Mutating a minibinder against ZapA

The target was cell division protein ZapA from a Bacillota bacterium: MMGAGSLGEAERGVSGPRKNRVTVNIMDEEYTIRADADPEYMKLLAKVVDERVRAALSANPRLARSRAAILACLSFADDLEKLKARYEELMRMVEEAR

The starting minibinder was: SEFDLDNMSREEIRRILRRLFRLFNEDGGFYDRYNREVRRILRAMIIALAIVLAEEEEEERRRRGRSRGKKRRIIIDINFKTGSVRVRVEEEN

The predicted pose of the binder on its target:
Amino acid sequence: MMGAGSLGEAERGVSGPRKNRVTVNIMDEEYTIRADADPEYMKLLAKVVDERVRAALSANPRLARSRAAILACLSFADDLEKLKARYEELMRMVEEAR
Amino acid sequence: SEFDLDNMSREEIRRILRRLFRLFNEDGGFYDRYNREVRRILRAMIIALAIVLAEEEEEERRRRGRSRGKKRRIIIDINFKTGSVRVRVEEEN
Repeated sequence: MMGAGSLGEAERGVSGPRKNRVTVNIMDEEYTIRADADPEYMKLLAKVVDERVRAALSANPRLARSRAAILACLSFADDLEKLKARYEELMRMVEEAR
Repeated sequence: SEFDLDNMSREEIRRILRRLFRLFNEDGGFYDRYNREVRRILRAMIIALAIVLAEEEEEERRRRGRSRGKKRRIIIDINFKTGSVRVRVEEEN
């Protein structure tokens, strides 16, 4: 099985990662997420999303649920911009320390 | 919020999702990485937009009067490797 041959590699390729299913609550609604990712990781991601959406709702309680989710997505985009800037700053510091 | 969020169409949301999946699967560069934090943020963005699609699907179901008083289950099917999202609403028996 671990030796050469198409059987072992074909089985691994055919039986590669399957979708995992988790049931989570986001905005007090139950969602079943099926994805090619670790179940515990998906629960962590769902919690992160829920916290960000609730933050948007807290800032603007009249928001529709879909609008709160879009604002959460924009907030994540802002996080990404900040992370990119910090990463570029770190790379400059590494180069200067040489 | 300064954006008119009610004007975002389903097509615009799916276009953004396709762009996010390309960044998630990009070879090389900052987004490709090897940086677990970047990938975590991108996945969170993808999930947030999938929720928007799910909310729109549920709203359409309500408009059509398809509710029979039964609970419904919202299923979000994501393939990060191939870059696809499907949203389904199922009624429980």

All structures and outcomes here were computed, and none has been checked by experiment.

Placed in the starting binder, p.Phe30Asn and p.Phe80Lys shifted predicted binding very unfavorably. Both removed an aromatic ring from a loop. Phe30 had rested against ZapA Lys84 and Tyr87, whereas Asn30 found no steady partner. Phe80 had covered ZapA Ala35, Asp36 and Ala37, with a backbone hydrogen bond to Asp36, but Lys80 only grazed that aspartate. The neighboring bond from binder Lys81 went too. Either mutation could have been responsible, and the starting binder remained the current lead.

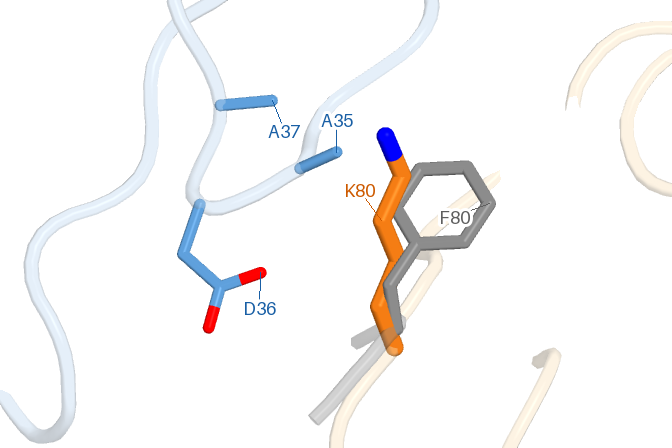
The p.Phe80Lys site beside ZapA Ala35, Asp36 and Ala37, with the old side chain gray, the new one orange and target residues blue. The close-ups each come from a single predicted structure, whose polar contacts are dashed; a bond that most other predictions lack is treated as absent in the text.

Compared with the current lead, p.Met45Val with p.Asn79Gln was predicted to reduce affinity. Met45, on the binder's second helix, had reached ZapA Cys73, Phe76 and Ala77. The shorter valine missed Ala77, and binder Ala48 came away from Cys73. On the binder's first strand, Gln79 gained contact with ZapA Lys19 and a hydrogen bond to Asp36, so looser helix packing seemed the likelier cause.

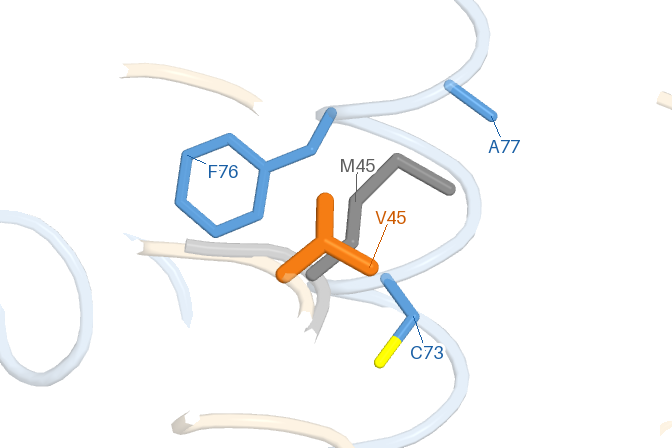
The p.Met45Val site with ZapA Cys73, Phe76 and Ala77.

The thing to know about p.Phe30Trp with p.Met45Ile was that the pair weakened the modelled interaction. The bulkier Trp30 kept ZapA Tyr87 but lost Lys84, while the branched Ile45 kept ZapA Phe76 and Ala77 but lost Cys73. Binder Glu55 picked up ZapA Met27. Both replacements were still hydrophobic, which suggested a problem of shape at one site or both.

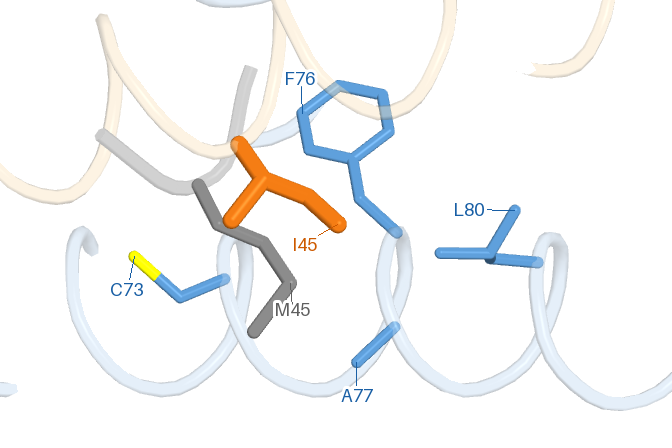
The p.Met45Ile site with ZapA Cys73, Phe76, Ala77 and Leu80.

The affinity of the design carrying p.Phe30Glu and p.Ile75Lys was estimated to be close to that of the current lead. Glu30 gave up the ring's contacts with ZapA Lys84 and Tyr87. On the strand, Ile75 had only brushed ZapA Thr32 and Arg34, and Lys75 brushed Thr32 alone. Binder Arg88 also no longer sat near the like charge of ZapA Arg34, which may have offset a loss. Still, Phe30 looked dispensable, pointing to position 80 as the source of the first design's large drop.

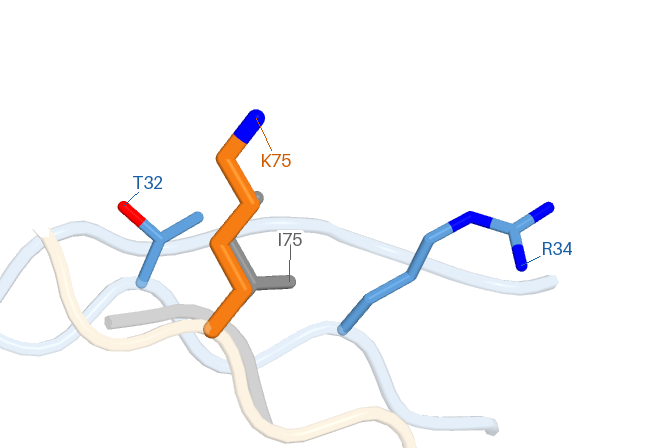
The p.Ile75Lys site with ZapA Thr32 and Arg34.

Introducing p.Phe30Ile and p.Arg72Lys into the current lead left predicted binding about where it was. Isoleucine lay against ZapA Lys84 and Tyr87 as the ring had, and Lys72, on the strand, kept the positive charge and the salt bridge to ZapA Glu29. Binder Glu58 came near that same glutamate without evident net cost.

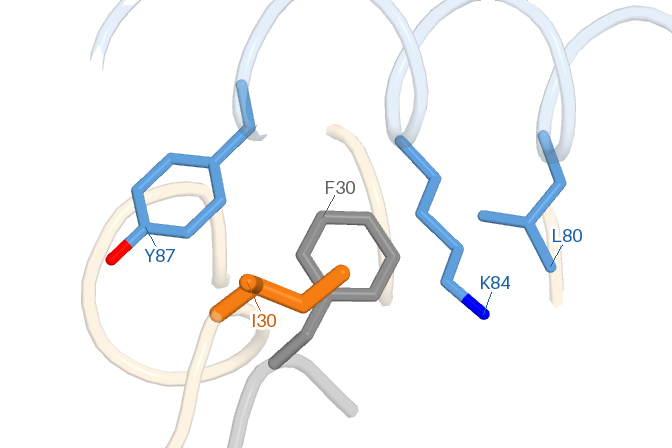
The p.Phe30Ile site with ZapA Leu80, Lys84 and Tyr87.

Relative to the current lead, p.Tyr31Ser with p.Phe80Ala was predicted to reduce affinity sharply. The binder's loop residue Tyr31 had no steady contact to lose, and Ser31 merely skimmed ZapA Tyr87. Ala80 retained the backbone hydrogen bond to ZapA Asp36 but lost the packing across Ala35 to Ala37, and binder Lys81 again lost its bond. Both designs lacking Phe80 had now fared badly, suggesting that its ring seated this binder loop against the target.

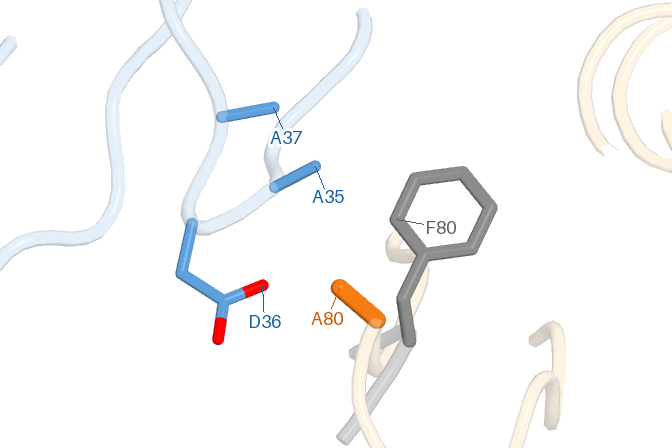
The p.Phe80Ala site with ZapA Ala35, Asp36 and Ala37.

The main point about p.Arg43Ser with p.Met45Ile was that they left the modelled interaction essentially alone. On the helix, Arg43 had leaned on ZapA Tyr41 and Leu45, and serine kept only Leu45. Ile45 touched just ZapA Phe76, and binder Ala48 lost ZapA Cys73. The contacts did not explain why these losses were tolerated, but replacing Met45 evidently did not always carry a net penalty.

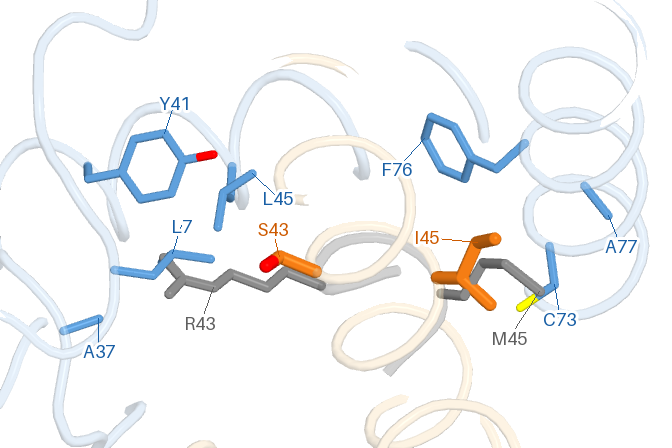
The p.Met45Ile and p.Arg43Ser sites with ZapA residues including Tyr41, Leu45, Cys73, Phe76 and Ala77.

For the design with p.Leu5Tyr and p.Leu49Val, estimated affinity was lower than that of the current lead. Leu5, in the binder's N-terminal loop, had nestled against ZapA Arg67, Ile70 and Leu71, of which tyrosine kept only Ile70. On the helix, Val49 scarcely reached ZapA Cys73, which leucine had contacted. Binder Ala48 also lost Cys73, and binder Glu37 lost ZapA Leu83. Packing had thinned at both sites, so neither mutation could be singled out.

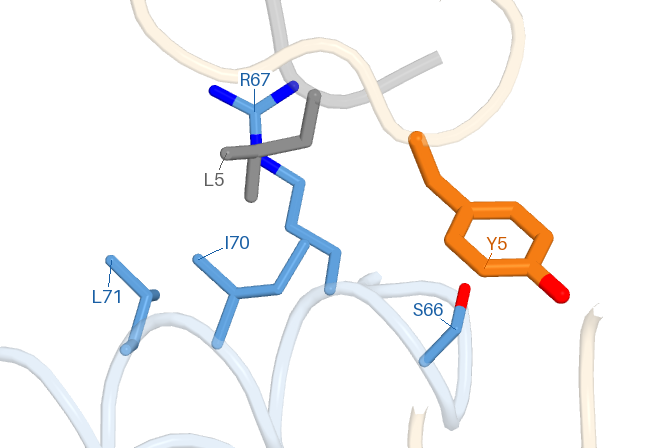
The p.Leu5Tyr site with ZapA Ser66, Arg67, Ile70 and Leu71.

When placed in the current lead, p.Phe30Met and p.Leu42Phe left computed binding roughly unchanged. Met30 let go of ZapA Lys84 and Tyr87, while the larger Phe42 on the helix turned a glancing approach to ZapA Leu80 into proper contact. Binder Met45 also reached Leu80, and binder Ile13 replaced Leu5 against ZapA Ile70. The gains and losses may simply have balanced.

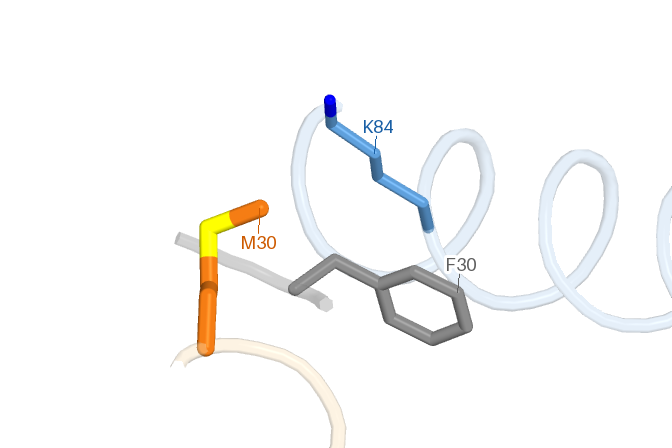
The p.Phe30Met site with ZapA Lys84, the old binder superimposed on the new pose.

Against the current lead, p.Val38Tyr with p.Asp77Gln was predicted to preserve affinity. Tyr38 met ZapA Leu80 from the helix just as valine had. On the strand, neutral Gln77 stayed against ZapA Arg34 but gave up the salt bridge to Lys19. Compensation may have come from binder Ile47 and Phe80 reaching ZapA Met42, and from a new backbone hydrogen bond between binder Ile78 and ZapA Asp36.

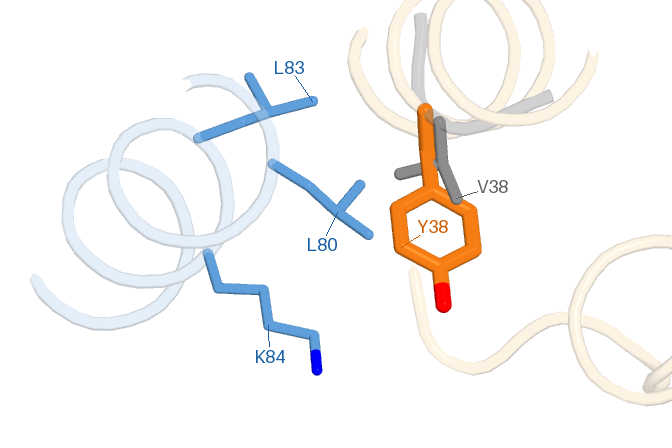
The p.Val38Tyr site with ZapA Leu80, Leu83 and Lys84.

What mattered about p.Leu49Arg with p.Ile78Lys was that they greatly weakened the predicted interaction. Leu49 had sat against ZapA Cys73, and Ile78 had paired its backbone with ZapA Arg34. The mutant could not be placed reliably on the target, so there were no new contacts to interpret. Putting charges at hydrophobic positions could plausibly have disrupted either the interface or the binder's own fold.

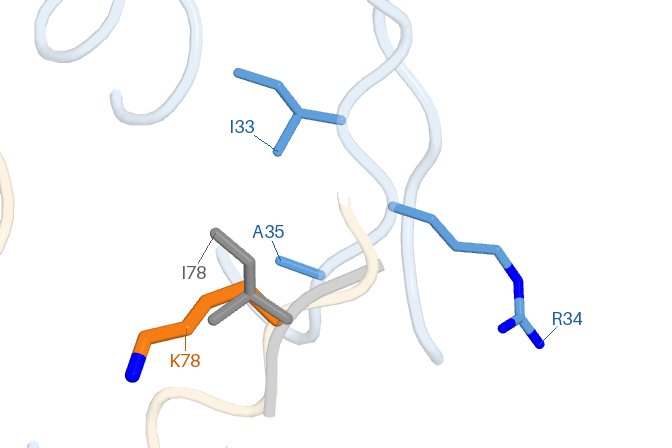
The p.Ile78Lys site with ZapA Ile33, Arg34 and Ala35.

With p.Tyr31Phe and p.Ile76Asp, affinity was estimated to be far lower than that of the current lead. Binder Phe31 gained contact with ZapA Tyr87 and Met91, so the trouble more probably lay in the strand. There Ile76 had rested on ZapA's own Tyr31 and paired its backbone with Thr32 and Arg34. Asp76 traded this for side-chain contact and a salt bridge with Arg34, and binder Ile74 lost its packing and backbone pairing too. New salt bridges, including one from binder Arg73 to ZapA Glu29, apparently could not replace a paired strand.

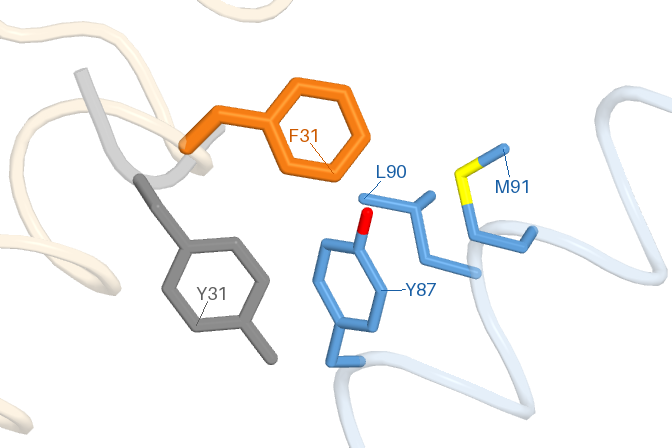
The binder's p.Tyr31Phe site with ZapA Tyr87, Leu90 and Met91, the old binder superimposed on the new pose.

Putting p.Leu5Tyr and p.Lys81Asn into the current lead left expected binding much as it was. This time Tyr5 made no steady target contact at all. In the loop after the strand, Asn81 kept the backbone hydrogen bond to ZapA Asp36 and added further hydrogen bonding to it. Either that compensated for losing Leu5, or Leu5 mattered little and the earlier drop owed more to shortening Leu49.

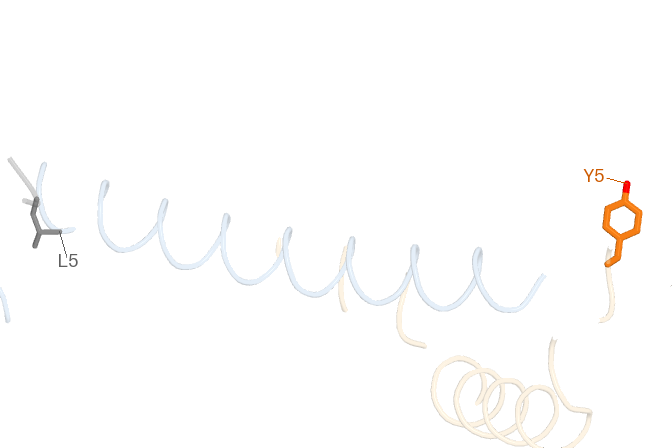
The p.Leu5Tyr site, the old binder superimposed on the new pose, with no ZapA residue near enough to draw.

Compared with the current lead, p.Ala54Glu with p.Asp77His was predicted to reduce affinity. Helix position 54 only grazed ZapA Tyr31 before and after, but neighboring binder Glu55 lost its hydrogen bond to that tyrosine. His77 lost the salt bridge to ZapA Lys19 and most of the contact with Arg34. Since the Gln77 design had tolerated losing that bridge, the other losses may have contributed here.

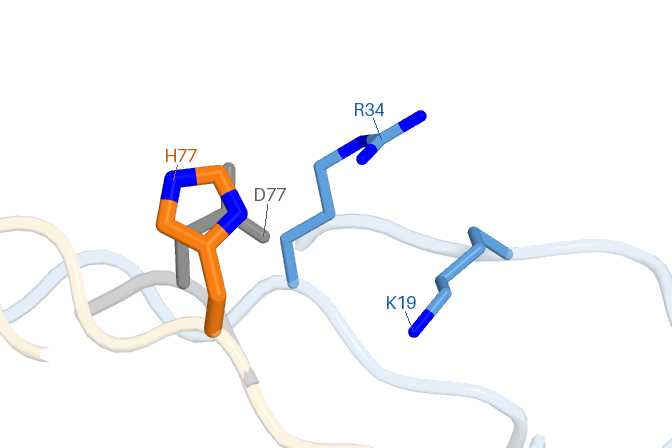
The p.Asp77His site with ZapA Lys19 and Arg34.

The thing to note about p.Val52Ala with p.Asn79Ser was that they strengthened the modelled interaction. Val52, on the helix, had touched ZapA Ala69 and Ile70, and alanine kept only Ile70. Ser79, like the asparagine, hardly engaged ZapA Lys19 and Asp36. The gains lay farther along the helix, where binder Glu55 reached ZapA Met27 and binder Glu56 hydrogen-bonded to ZapA Ser66. A smaller residue at 52 may have let the helix settle closer, although neither mutation was tested alone. This design became the current lead, carrying both forward.

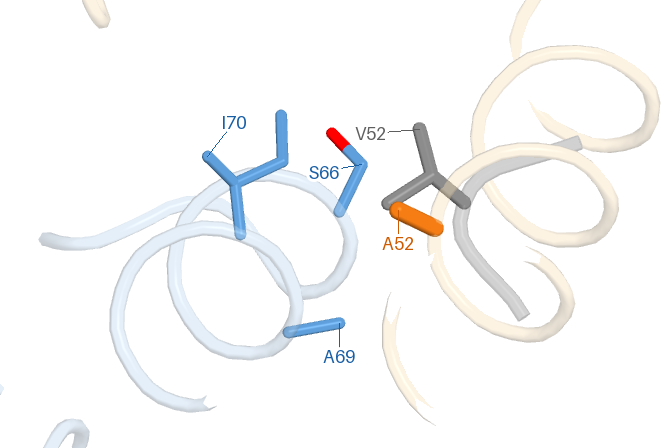
The p.Val52Ala site with ZapA Ser66, Ala69 and Ile70.

The design adding p.Tyr31Thr and p.Ile74Met had an estimated affinity close to that of the current lead. In that lead, binder Tyr31 lay against ZapA Tyr87 and Met91, whereas threonine only skimmed Tyr87. Met74 preserved both the contact with ZapA Tyr31 and the backbone bond to Thr32, suggesting that another hydrophobic side chain could serve on this part of the strand. Neither mutation was kept.

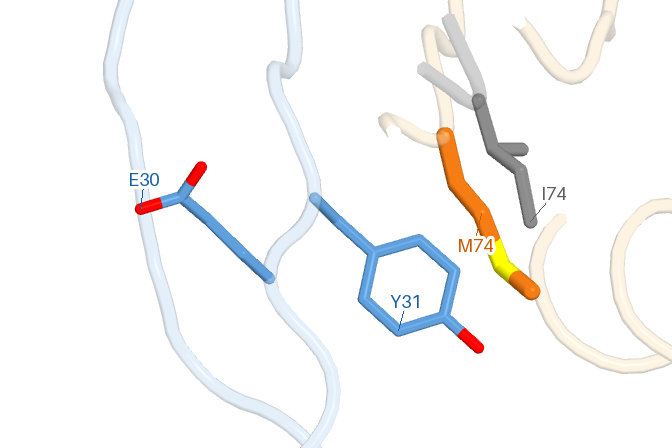
The p.Ile74Met site with ZapA Glu30 and Tyr31.

Placed in the current lead, p.Met45Phe and p.Ala48Val shifted predicted binding very unfavorably. Phe45 kept ZapA Cys73 and Phe76 but lost Ala77. Where Ala48 had touched only ZapA Cys73, valine also met Val49, Ala69, Ala72 and Phe76. Yet binder Ile51 lost ZapA Ala69, and binder Ala52 lost ZapA Ile70. The added bulk may have wedged the helix away, making the new contacts a sign of crowding.

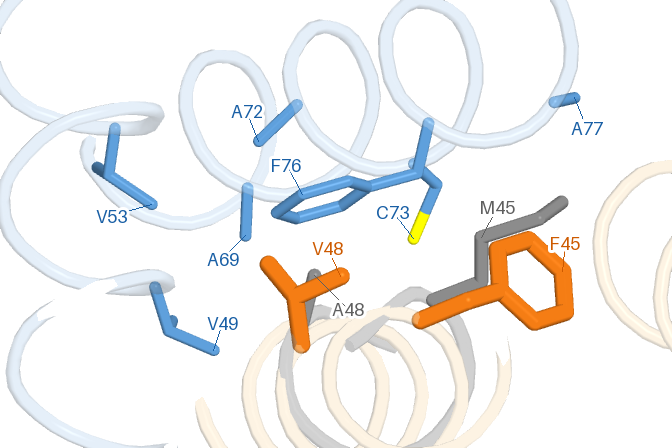
The p.Ala48Val and p.Met45Phe sites with ZapA Val49, Val53, Ala69, Ala72, Cys73, Phe76 and Ala77.

Relative to the current lead, p.Arg33Lys with p.Ala44Leu was predicted to enhance affinity. Loop position 33 had no steady target contact with either side chain. On the helix, Ala44 had reached only ZapA Phe76, whereas leucine spanned Leu45, Val48 and Phe76. Binder Phe30 also gained ZapA Leu80, Leu83 and Lys84, while binder Tyr31 and Tyr34 lost contacts along that target helix. Filling spare hydrophobic space with Leu44 was the likeliest explanation, though it was not tested alone. Both mutations were kept.

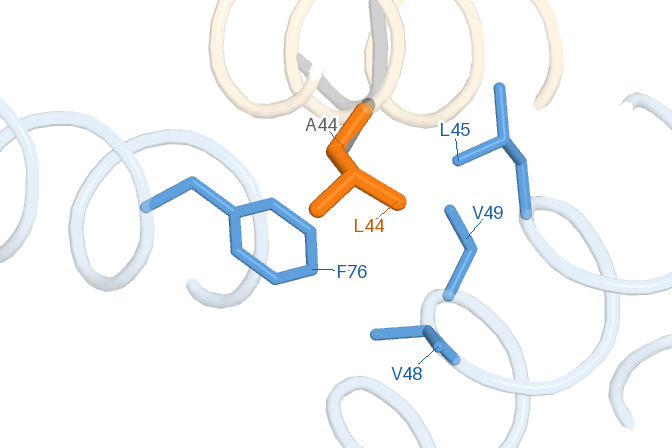
The p.Ala44Leu site with ZapA Leu45, Val48, Val49 and Phe76.

The best design overall combined p.Arg33Lys, p.Ala44Leu, p.Val52Ala and p.Asn79Ser. It was predicted to bind far better than the starting binder, through a confidently modelled interface, and its sequence was: SEFDLDNMSREEIRRILRRLFRLFNEDGGFYDKYNREVRRILRLMIIALAIALAEEEEEERRRRGRSRGKKRRIIIDISFKTGSVRVRVEEEN

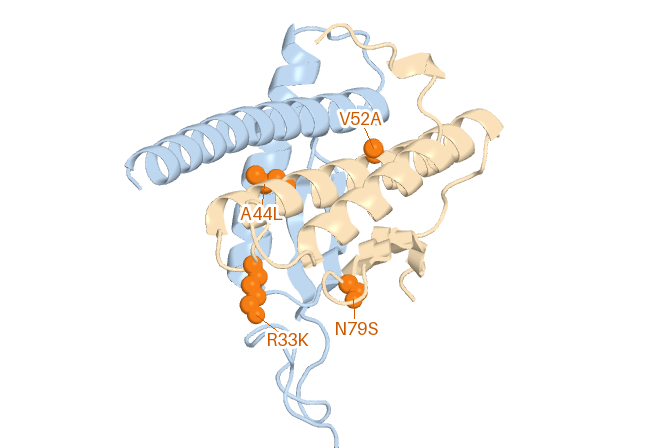
The final complex, with ZapA pale blue, the binder pale orange and side chains that differ from the start as orange spheres.

Overall, the predictions favored a binder that laid a hydrophobic helix across ZapA's helices and paired a strand with ZapA Thr32 to Arg34. On the binder helix, Ile41, Met45, Ile47, Leu49 and Ile51 supplied nonpolar contact, and the best arrangement had leucine at 44 with alanine at 48 and 52. Beyond them, binder Glu55, Glu56 and Glu59 suited the polar and basic patch at ZapA Arg65 to Arg67. The favored strand kept hydrophobic residues at binder positions 74, 76 and 78, followed by the Phe80 ring against ZapA's Asp36 loop, while binder positions 30 and 31 were more forgiving.

The changes to avoid, each seen only alongside another mutation, were removing the Phe80 ring, putting charge at binder positions 49, 76 or 78, and enlarging 45 and 48 together. The predictions favored intact backbone pairing and side chains sized to the available space over extra contacts for their own sake.